Client: The target is a transcription-repair coupling factor from Verrucomicrobiota, possibly a single domain: MLVHTVYFYLKPEISESEKAQFVKQVKTLEKIETVRSFYVGTPAATPDRPVIRKDYSVALTVVLDDLEGHDIYQVHQIHKDFIANNNHLWAEVVIYDAN

The starting antibody Fv, numbered sequentially along each chain, is: VH: EVQLQESGPSLVKPSQTLSLTCSVTGDSESVGRLSWIRKFPGNKLEYMGYINNGGSTDYHPSLKSRISITRDTSKNQYYLQLNSVTTEDTATYYCASFRHGVWGAGTTVTVSS VL: DIVLTQSPATLSVTPGDSVSLSCRASQSVSIFLHWYQQKSHESPRLLIKYATKLLSGIPSRFSGSGSGTDFTLSINSVETEDFGMYFCQQGNYDPKTFGGGTKLEIK

Modelled complex:
Amino acid sequence: MLVHTVYFYLKPEISESEKAQFVKQVKTLEKIETVRSFYVGTPAATPDRPVIRKDYSVALTVVLDDLEGHDIYQVHQIHKDFIANNNHLWAEVVIYDAN
Amino acid sequence: EVQLQESGPSLVKPSQTLSLTCSVTGDSESVGRLSWIRKFPGNKLEYMGYINNGGSTDYHPSLKSRISITRDTSKNQYYLQLNSVTTEDTATYYCASFRHGVWGAGTTVTVSS
Amino acid sequence: DIVLTQSPATLSVTPGDSVSLSCRASQSVSIFLHWYQQKSHESPRLLIKYATKLLSGIPSRFSGSGSGTDFTLSINSVETEDFGMYFCQQGNYDPKTFGGGTKLEIK
């Protein structure tokens, strides 16, 4: 298993409707056949605690079989199109990969 | 090892709803996305859509107005409904997991009066 | 949609012959081309994924090659159990699309 976790920090001028459209674009990544499990969301309304980060705009978790599955995911046309069509929307992307 | 098996009626009348079941056995938890595909007479294959483990669906645009894919997690079953069928919907219908590369054997449905 | 063109439509051979089946894509599908075998009244069986990766349990007489637009499935020394339909499938673009198939039959 490889767990690929991505936090998108959208630019401050991005509207809520643009953010909703961005989430729809993130959801297209599930179609890549190496994706085992797929979850996308925004900061949850859990109680505030110092260790809880809620400053991101959109969170993505993708579970892949292994490093090969991750490499295939990265080069897939759907992933390339996602980056090309949406990379202007974010100020920062933070990625955590665990296995 | 995931095994898939389609079931349902082999004959449906025009304007009726085609309803099929896909039963999953073996490592059913790993299916993730269950897809439906059909093979027309003449061997043309058409991807129809999927349902994921959270219940979200994605449908081929040409079918979106009349297709419904659902699931029953307690039974490890997935369902295809295709409304308002015509003779053009005559095909062999398959369920599949593309992540595993596993398909059912298919069920042939004829739409005829 | 990506069109996959398989040739020949039918290939008649004697067991022991070596054969090559072609799949051509209307635009590049990179490595995202997969090969299936389907025998009468059976489910499709995935043989090769990502153009060249032979699945576990598939005999080593099967191999795949190519990338981009031109792909080949090769069977070195055909056995009687190999007769049936072979089709390619691309997964680089949505929707997934399929070739029309090559029927491998006994001469």

Consultant: All structures and binding effects here come from computation, not measurement.

Client: What does light-chain H34S do?

Consultant: It ranks about the same as the start and is not kept. The histidine's hydrogen bond to target E33 disappears, while light-chain K96 settles against that glutamate, perhaps compensating.

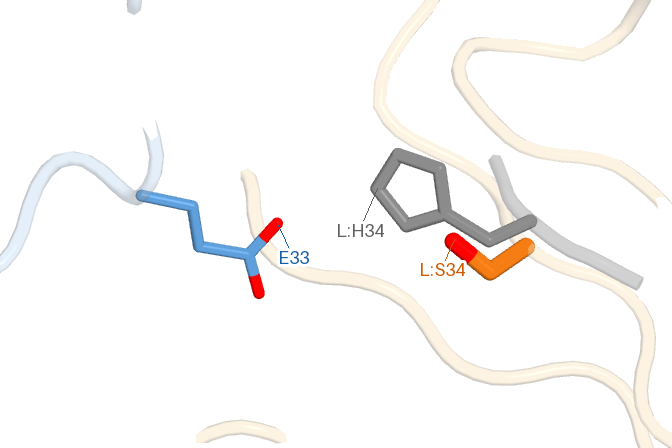
Light-chain H34S near target E33, with the old side chain gray, the new one orange and target residues blue. Here and below, any dashes link polar atoms that lie close in one sampled model; the text goes by what most predictions agree on, which may be fewer bonds.

Client: And light-chain F32Y + G91I + Y93E + D94V?

Consultant: This candidate ranks worse, so the start stays. Light-chain Y32 gains a hydrogen bond to the backbone of target I72 but leaves V75. Isoleucine trades a backbone hydrogen bond to target H76 for packing against E33. Contact with target Q77 weakens, and the salt bridge to K31 goes. These losses may outweigh new salt bridges from heavy-chain R33.

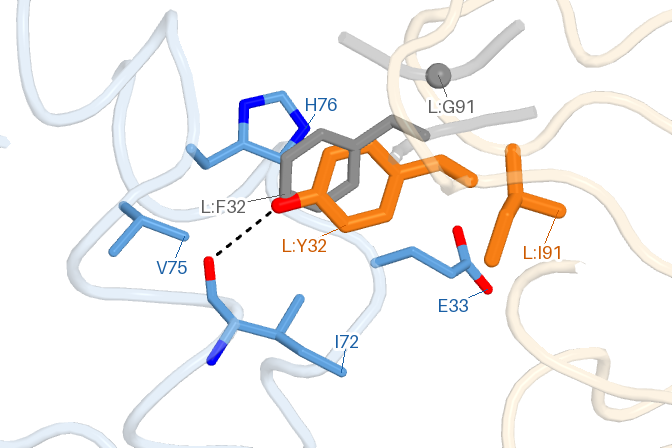
Light-chain F32Y + G91I with target E33, I72, V75 and H76.

Client: What about light-chain G91S alone?

Consultant: It ranks better and becomes the best design so far. This CDR-L3 position keeps its backbone hydrogen bond to target H76 and adds one to E33. A small hydroxyl plausibly satisfies the carboxylate without crowding it. Heavy-chain contacts also shift, with S56 replacing Y50 as a partner for target E30.

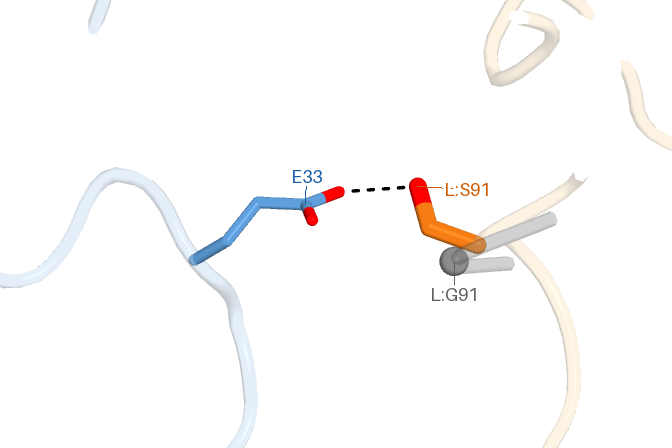
Light-chain G91S beside target E33.

Client: How does heavy-chain N52H fare on that background?

Consultant: It is predicted to be tolerated, with no gain, and is not adopted. Asparagine rests against target E30, whereas histidine hydrogen-bonds to it and to the V35 backbone. The extra contacts do not explain the unchanged rank.

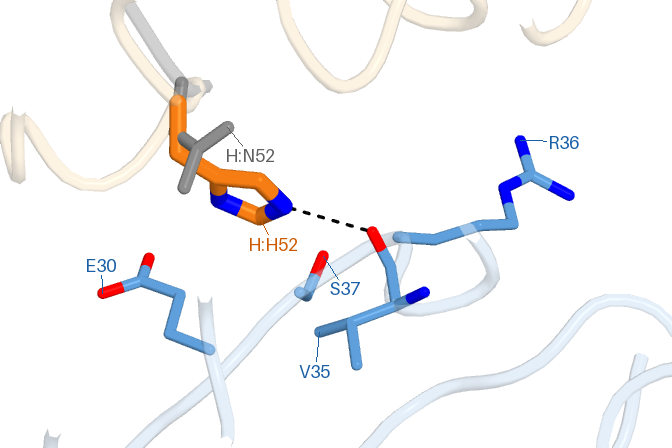
Heavy-chain N52H among target E30, V35, R36 and S37.

Client: Suppose we combine heavy-chain R33G with light-chain F32L + Y50F + Y93N?

Consultant: That ranks far worse than the best design so far and is discarded. No reliable binding arrangement emerges, so I can only describe what is replaced. The arginine hydrogen-bonds to the backbone of target E30 and K31, and the three aromatics lie against I72, V75, H76 and Q77. Disturbing both patches may be too much.

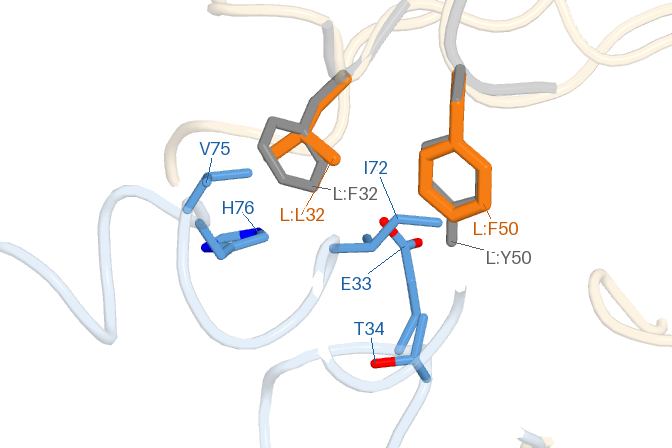
Light-chain F32L + Y50F, laid onto the earlier design's pose, with target E33, T34, I72, V75 and H76.

Client: What about heavy-chain F98M with light-chain Y50L + S91G + K96R?

Consultant: I expect a much weaker binder, so we drop it. Methionine loses the phenylalanine's packing against target E33, glycine loses the serine's hydrogen bond to it, and leucine only grazes I72. The arginine reaches the backbone of target K31, apparently too little compensation. Undoing G91S probably accounts for part of the decline.

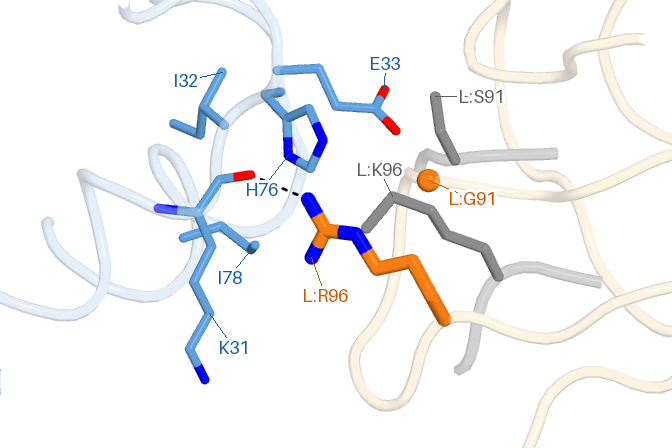
Light-chain K96R + S91G with target K31, I32, E33, H76 and I78.

Client: And heavy-chain N52K + D58Y with light-chain K53E + Y93N?

Consultant: The combination is predicted to be severely damaging and is set aside. Its placement on the target is uncertain. It removes the charges behind two salt bridges, heavy-chain D58 to target K31 and light-chain K53 to target E68. Putting glutamate near E68 could add repulsion, though no substitution is isolated.

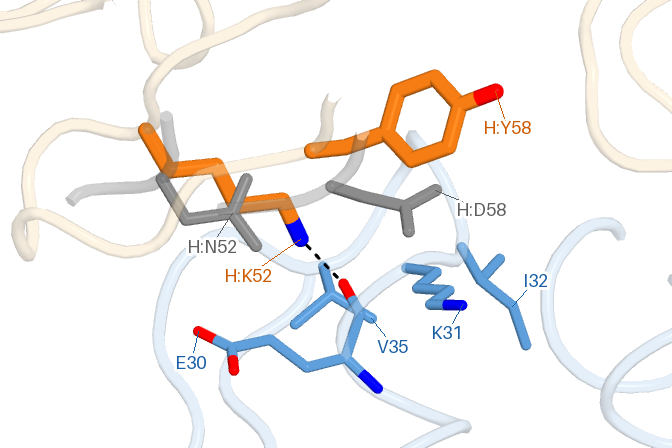
Heavy-chain N52K + D58Y with target E30, K31, I32 and V35.

Client: Does light-chain I31L matter?

Consultant: The rank hardly moves, and isoleucine stays. It skims target I72 and V75, while leucine skims only V75. This position seems too peripheral for a similar hydrophobic side chain to matter.

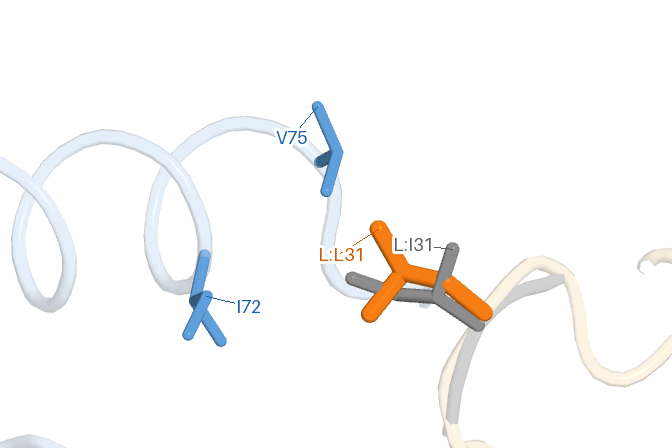
Light-chain I31L near target I72 and V75.

Client: What happens with heavy-chain G32Y?

Consultant: It ranks far better and is now the best design so far. Glycine in this CDR-H1 position makes no lasting contact. Tyrosine packs against R36, on a target strand, and hydrogen-bonds to it. The ring probably fills unused space, offering arginine a broad face and a polar tip.

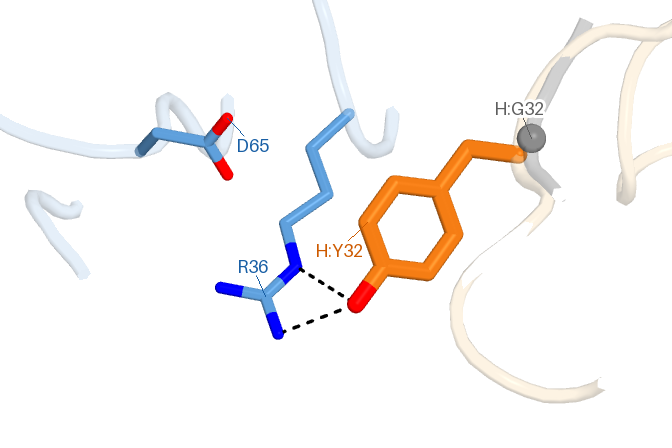
Heavy-chain G32Y with target R36 and D65.

Client: From there, what about heavy-chain Y32Q + S56A + D58Y with light-chain Y93K?

Consultant: This is expected to be a much weaker binder and is not kept. Glutamine still lies against target R36 but lacks the hydrogen bond. The other substitutions forfeit a hydrogen bond to target E30, the salt bridge to K31 and packing against Q77. The cost may be spread across all four.

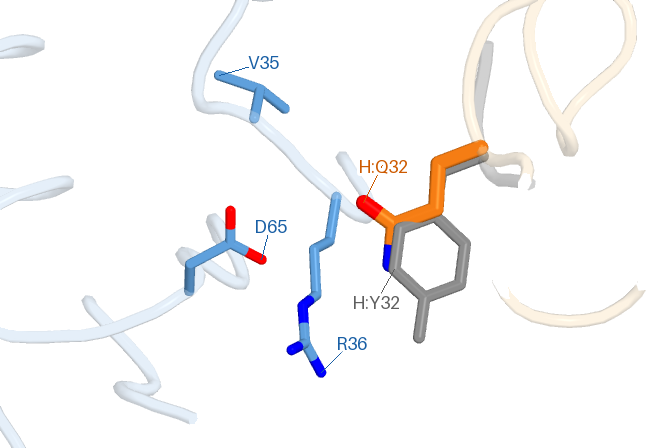
Heavy-chain Y32Q with target V35, R36 and D65.

Client: And light-chain K96A?

Consultant: It is predicted to be tolerated, without benefit, so lysine remains. In this design the lysine only brushes target E33, so alanine seems to give up little.

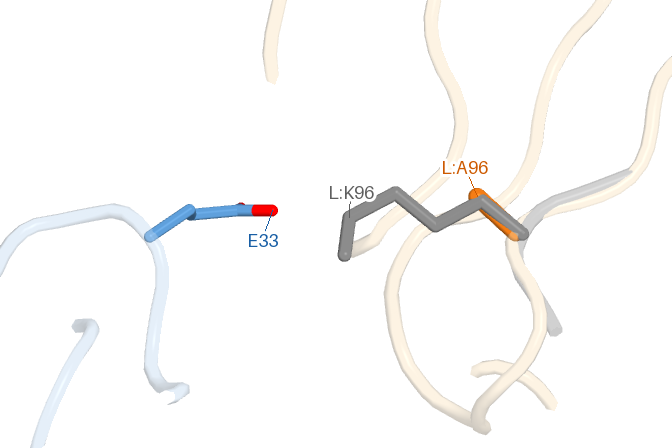
Light-chain K96A near target E33.

Client: How about heavy-chain N53L + F98D + R99K with light-chain D94L?

Consultant: The substitutions are predicted to be advantageous together, giving a new best design so far. Light-chain L94 packs against target K31 and I78, which the aspartate by now scarcely reaches. Heavy-chain K99 preserves the salt bridge to target D65, heavy-chain L53 stays peripheral, and heavy-chain D98 gives up packing against target E33.

Light-chain K96 now forms a salt bridge with target E33, and heavy-chain Y32 moves its hydrogen bond from target R36 to D65. Better packing and charge pairing may explain the gain, but no single substitution can take credit.

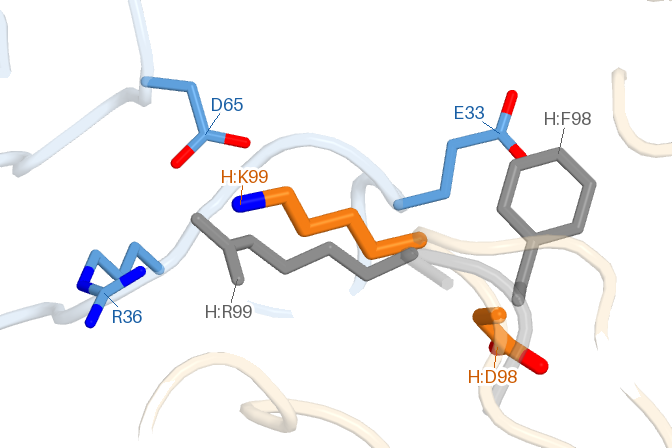
Heavy-chain R99K + F98D with target E33, R36 and D65.

Client: What does light-chain N92K do to that design?

Consultant: It ranks far worse, so asparagine stays. Lysine still touches target Q77 but loses the hydrogen bond to its backbone. The short amide probably fits a geometry that a long, charged side chain cannot match.

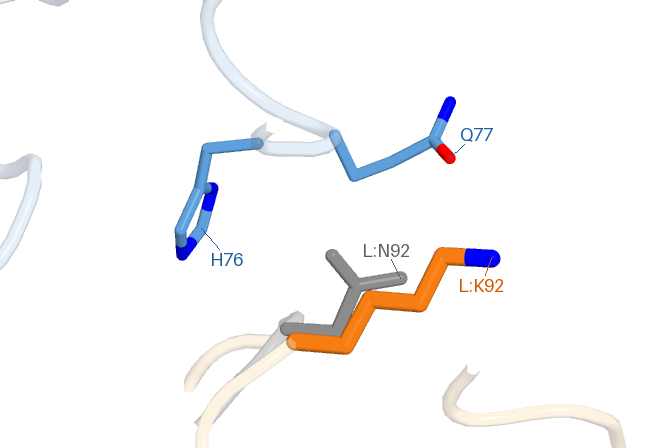
Light-chain N92K beside target H76 and Q77.

Client: And heavy-chain E29Q with light-chain S30Y + K53W + N92L?

Consultant: I expect much weaker binding, and the candidate is dropped. The first two positions remain marginal. Tryptophan packs against target E68 and I72 but cannot form the E68 salt bridge. Leucine packs against target H76 and Q77 but, like lysine, misses the backbone hydrogen bond. Added packing apparently cannot replace these polar contacts.

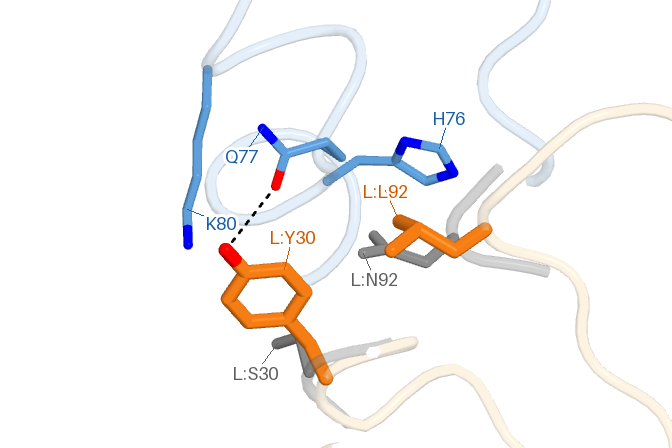
Light-chain N92L + S30Y with target H76, Q77 and K80.

Client: What about light-chain Y50E?

Consultant: It is predicted to be highly damaging, so tyrosine stays. Here the tyrosine packs against target E33 and I72 and hydrogen-bonds to E33. Glutamate keeps only the I72 contact and sits near target E68, while heavy-chain D98 ends up close to target E33. Lost contacts and repulsion probably outweigh a new salt bridge from light-chain K49 to target E68.

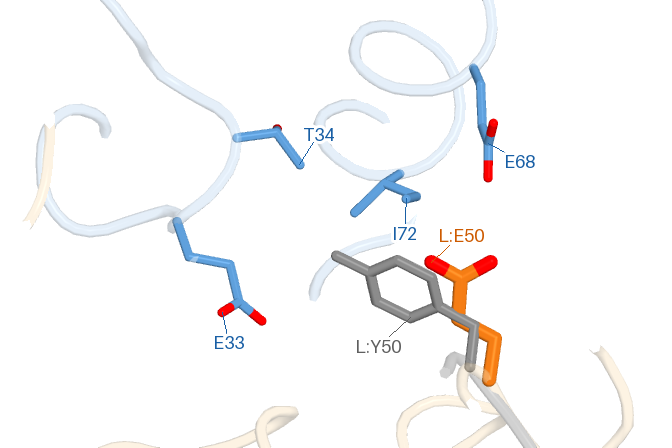
Light-chain Y50E with target E33, T34, E68 and I72.

Client: And heavy-chain N52V?

Consultant: It ranks about level and is not adopted. The asparagine's hydrogen bond to target E30 goes, as does that from heavy-chain R33 to the target K31 backbone. Since histidine is also neutral here, this position appears forgiving.

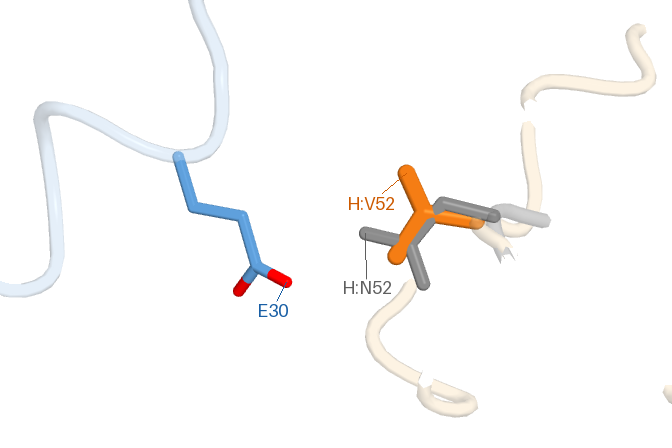
Heavy-chain N52V near target E30.

Client: Which design is best overall?

Consultant: The one carrying heavy-chain G32Y + N53L + F98D + R99K and light-chain G91S + D94L. It ranks far better than the start, and its interface is confidently predicted: VH: EVQLQESGPSLVKPSQTLSLTCSVTGDSESVYRLSWIRKFPGNKLEYMGYINLGGSTDYHPSLKSRISITRDTSKNQYYLQLNSVTTEDTATYYCASDKHGVWGAGTTVTVSS VL: DIVLTQSPATLSVTPGDSVSLSCRASQSVSIFLHWYQQKSHESPRLLIKYATKLLSGIPSRFSGSGSGTDFTLSINSVETEDFGMYFCQQSNYLPKTFGGGTKLEIK

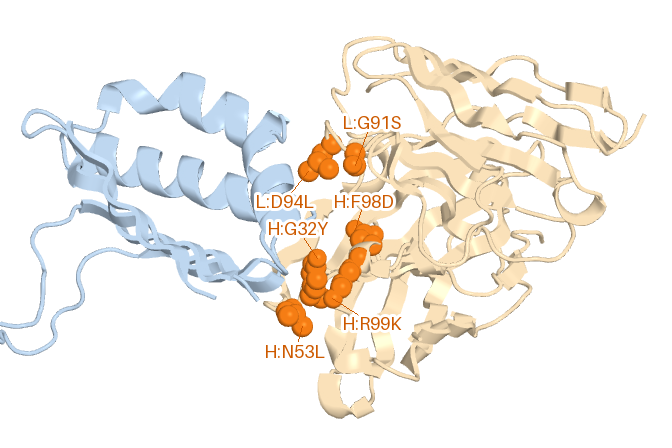
The final complex, with the target pale blue, the binder pale orange and side chains that differ from the start as orange spheres.

Client: So what does this target want from a binder?

Consultant: The predictions favor tyrosine at heavy-chain 32, against target V35, R36 and D65. They favor hydrogen-bond donors for target E33, namely small serine at light-chain 91 and tyrosine at light-chain 50, and asparagine at light-chain 92 for the target Q77 backbone. Single substitutions support each of these.

With less direct evidence, they favor heavy-chain R33 against the target backbone at E30 to I32, aromatics at light-chain 32 and 93 along target I72 to Q77, and leucine at light-chain 94 near target I78. Complementary charges complete the interface: heavy-chain D58 with target K31, heavy-chain K99 with target D65, and light-chain K53 with target E68.

Heavy-chain 52 and light-chain 31 allow some variation. The predictions argue against acidic side chains near target E68, against trading polar contacts for bulk, and against removing several anchoring side chains at once.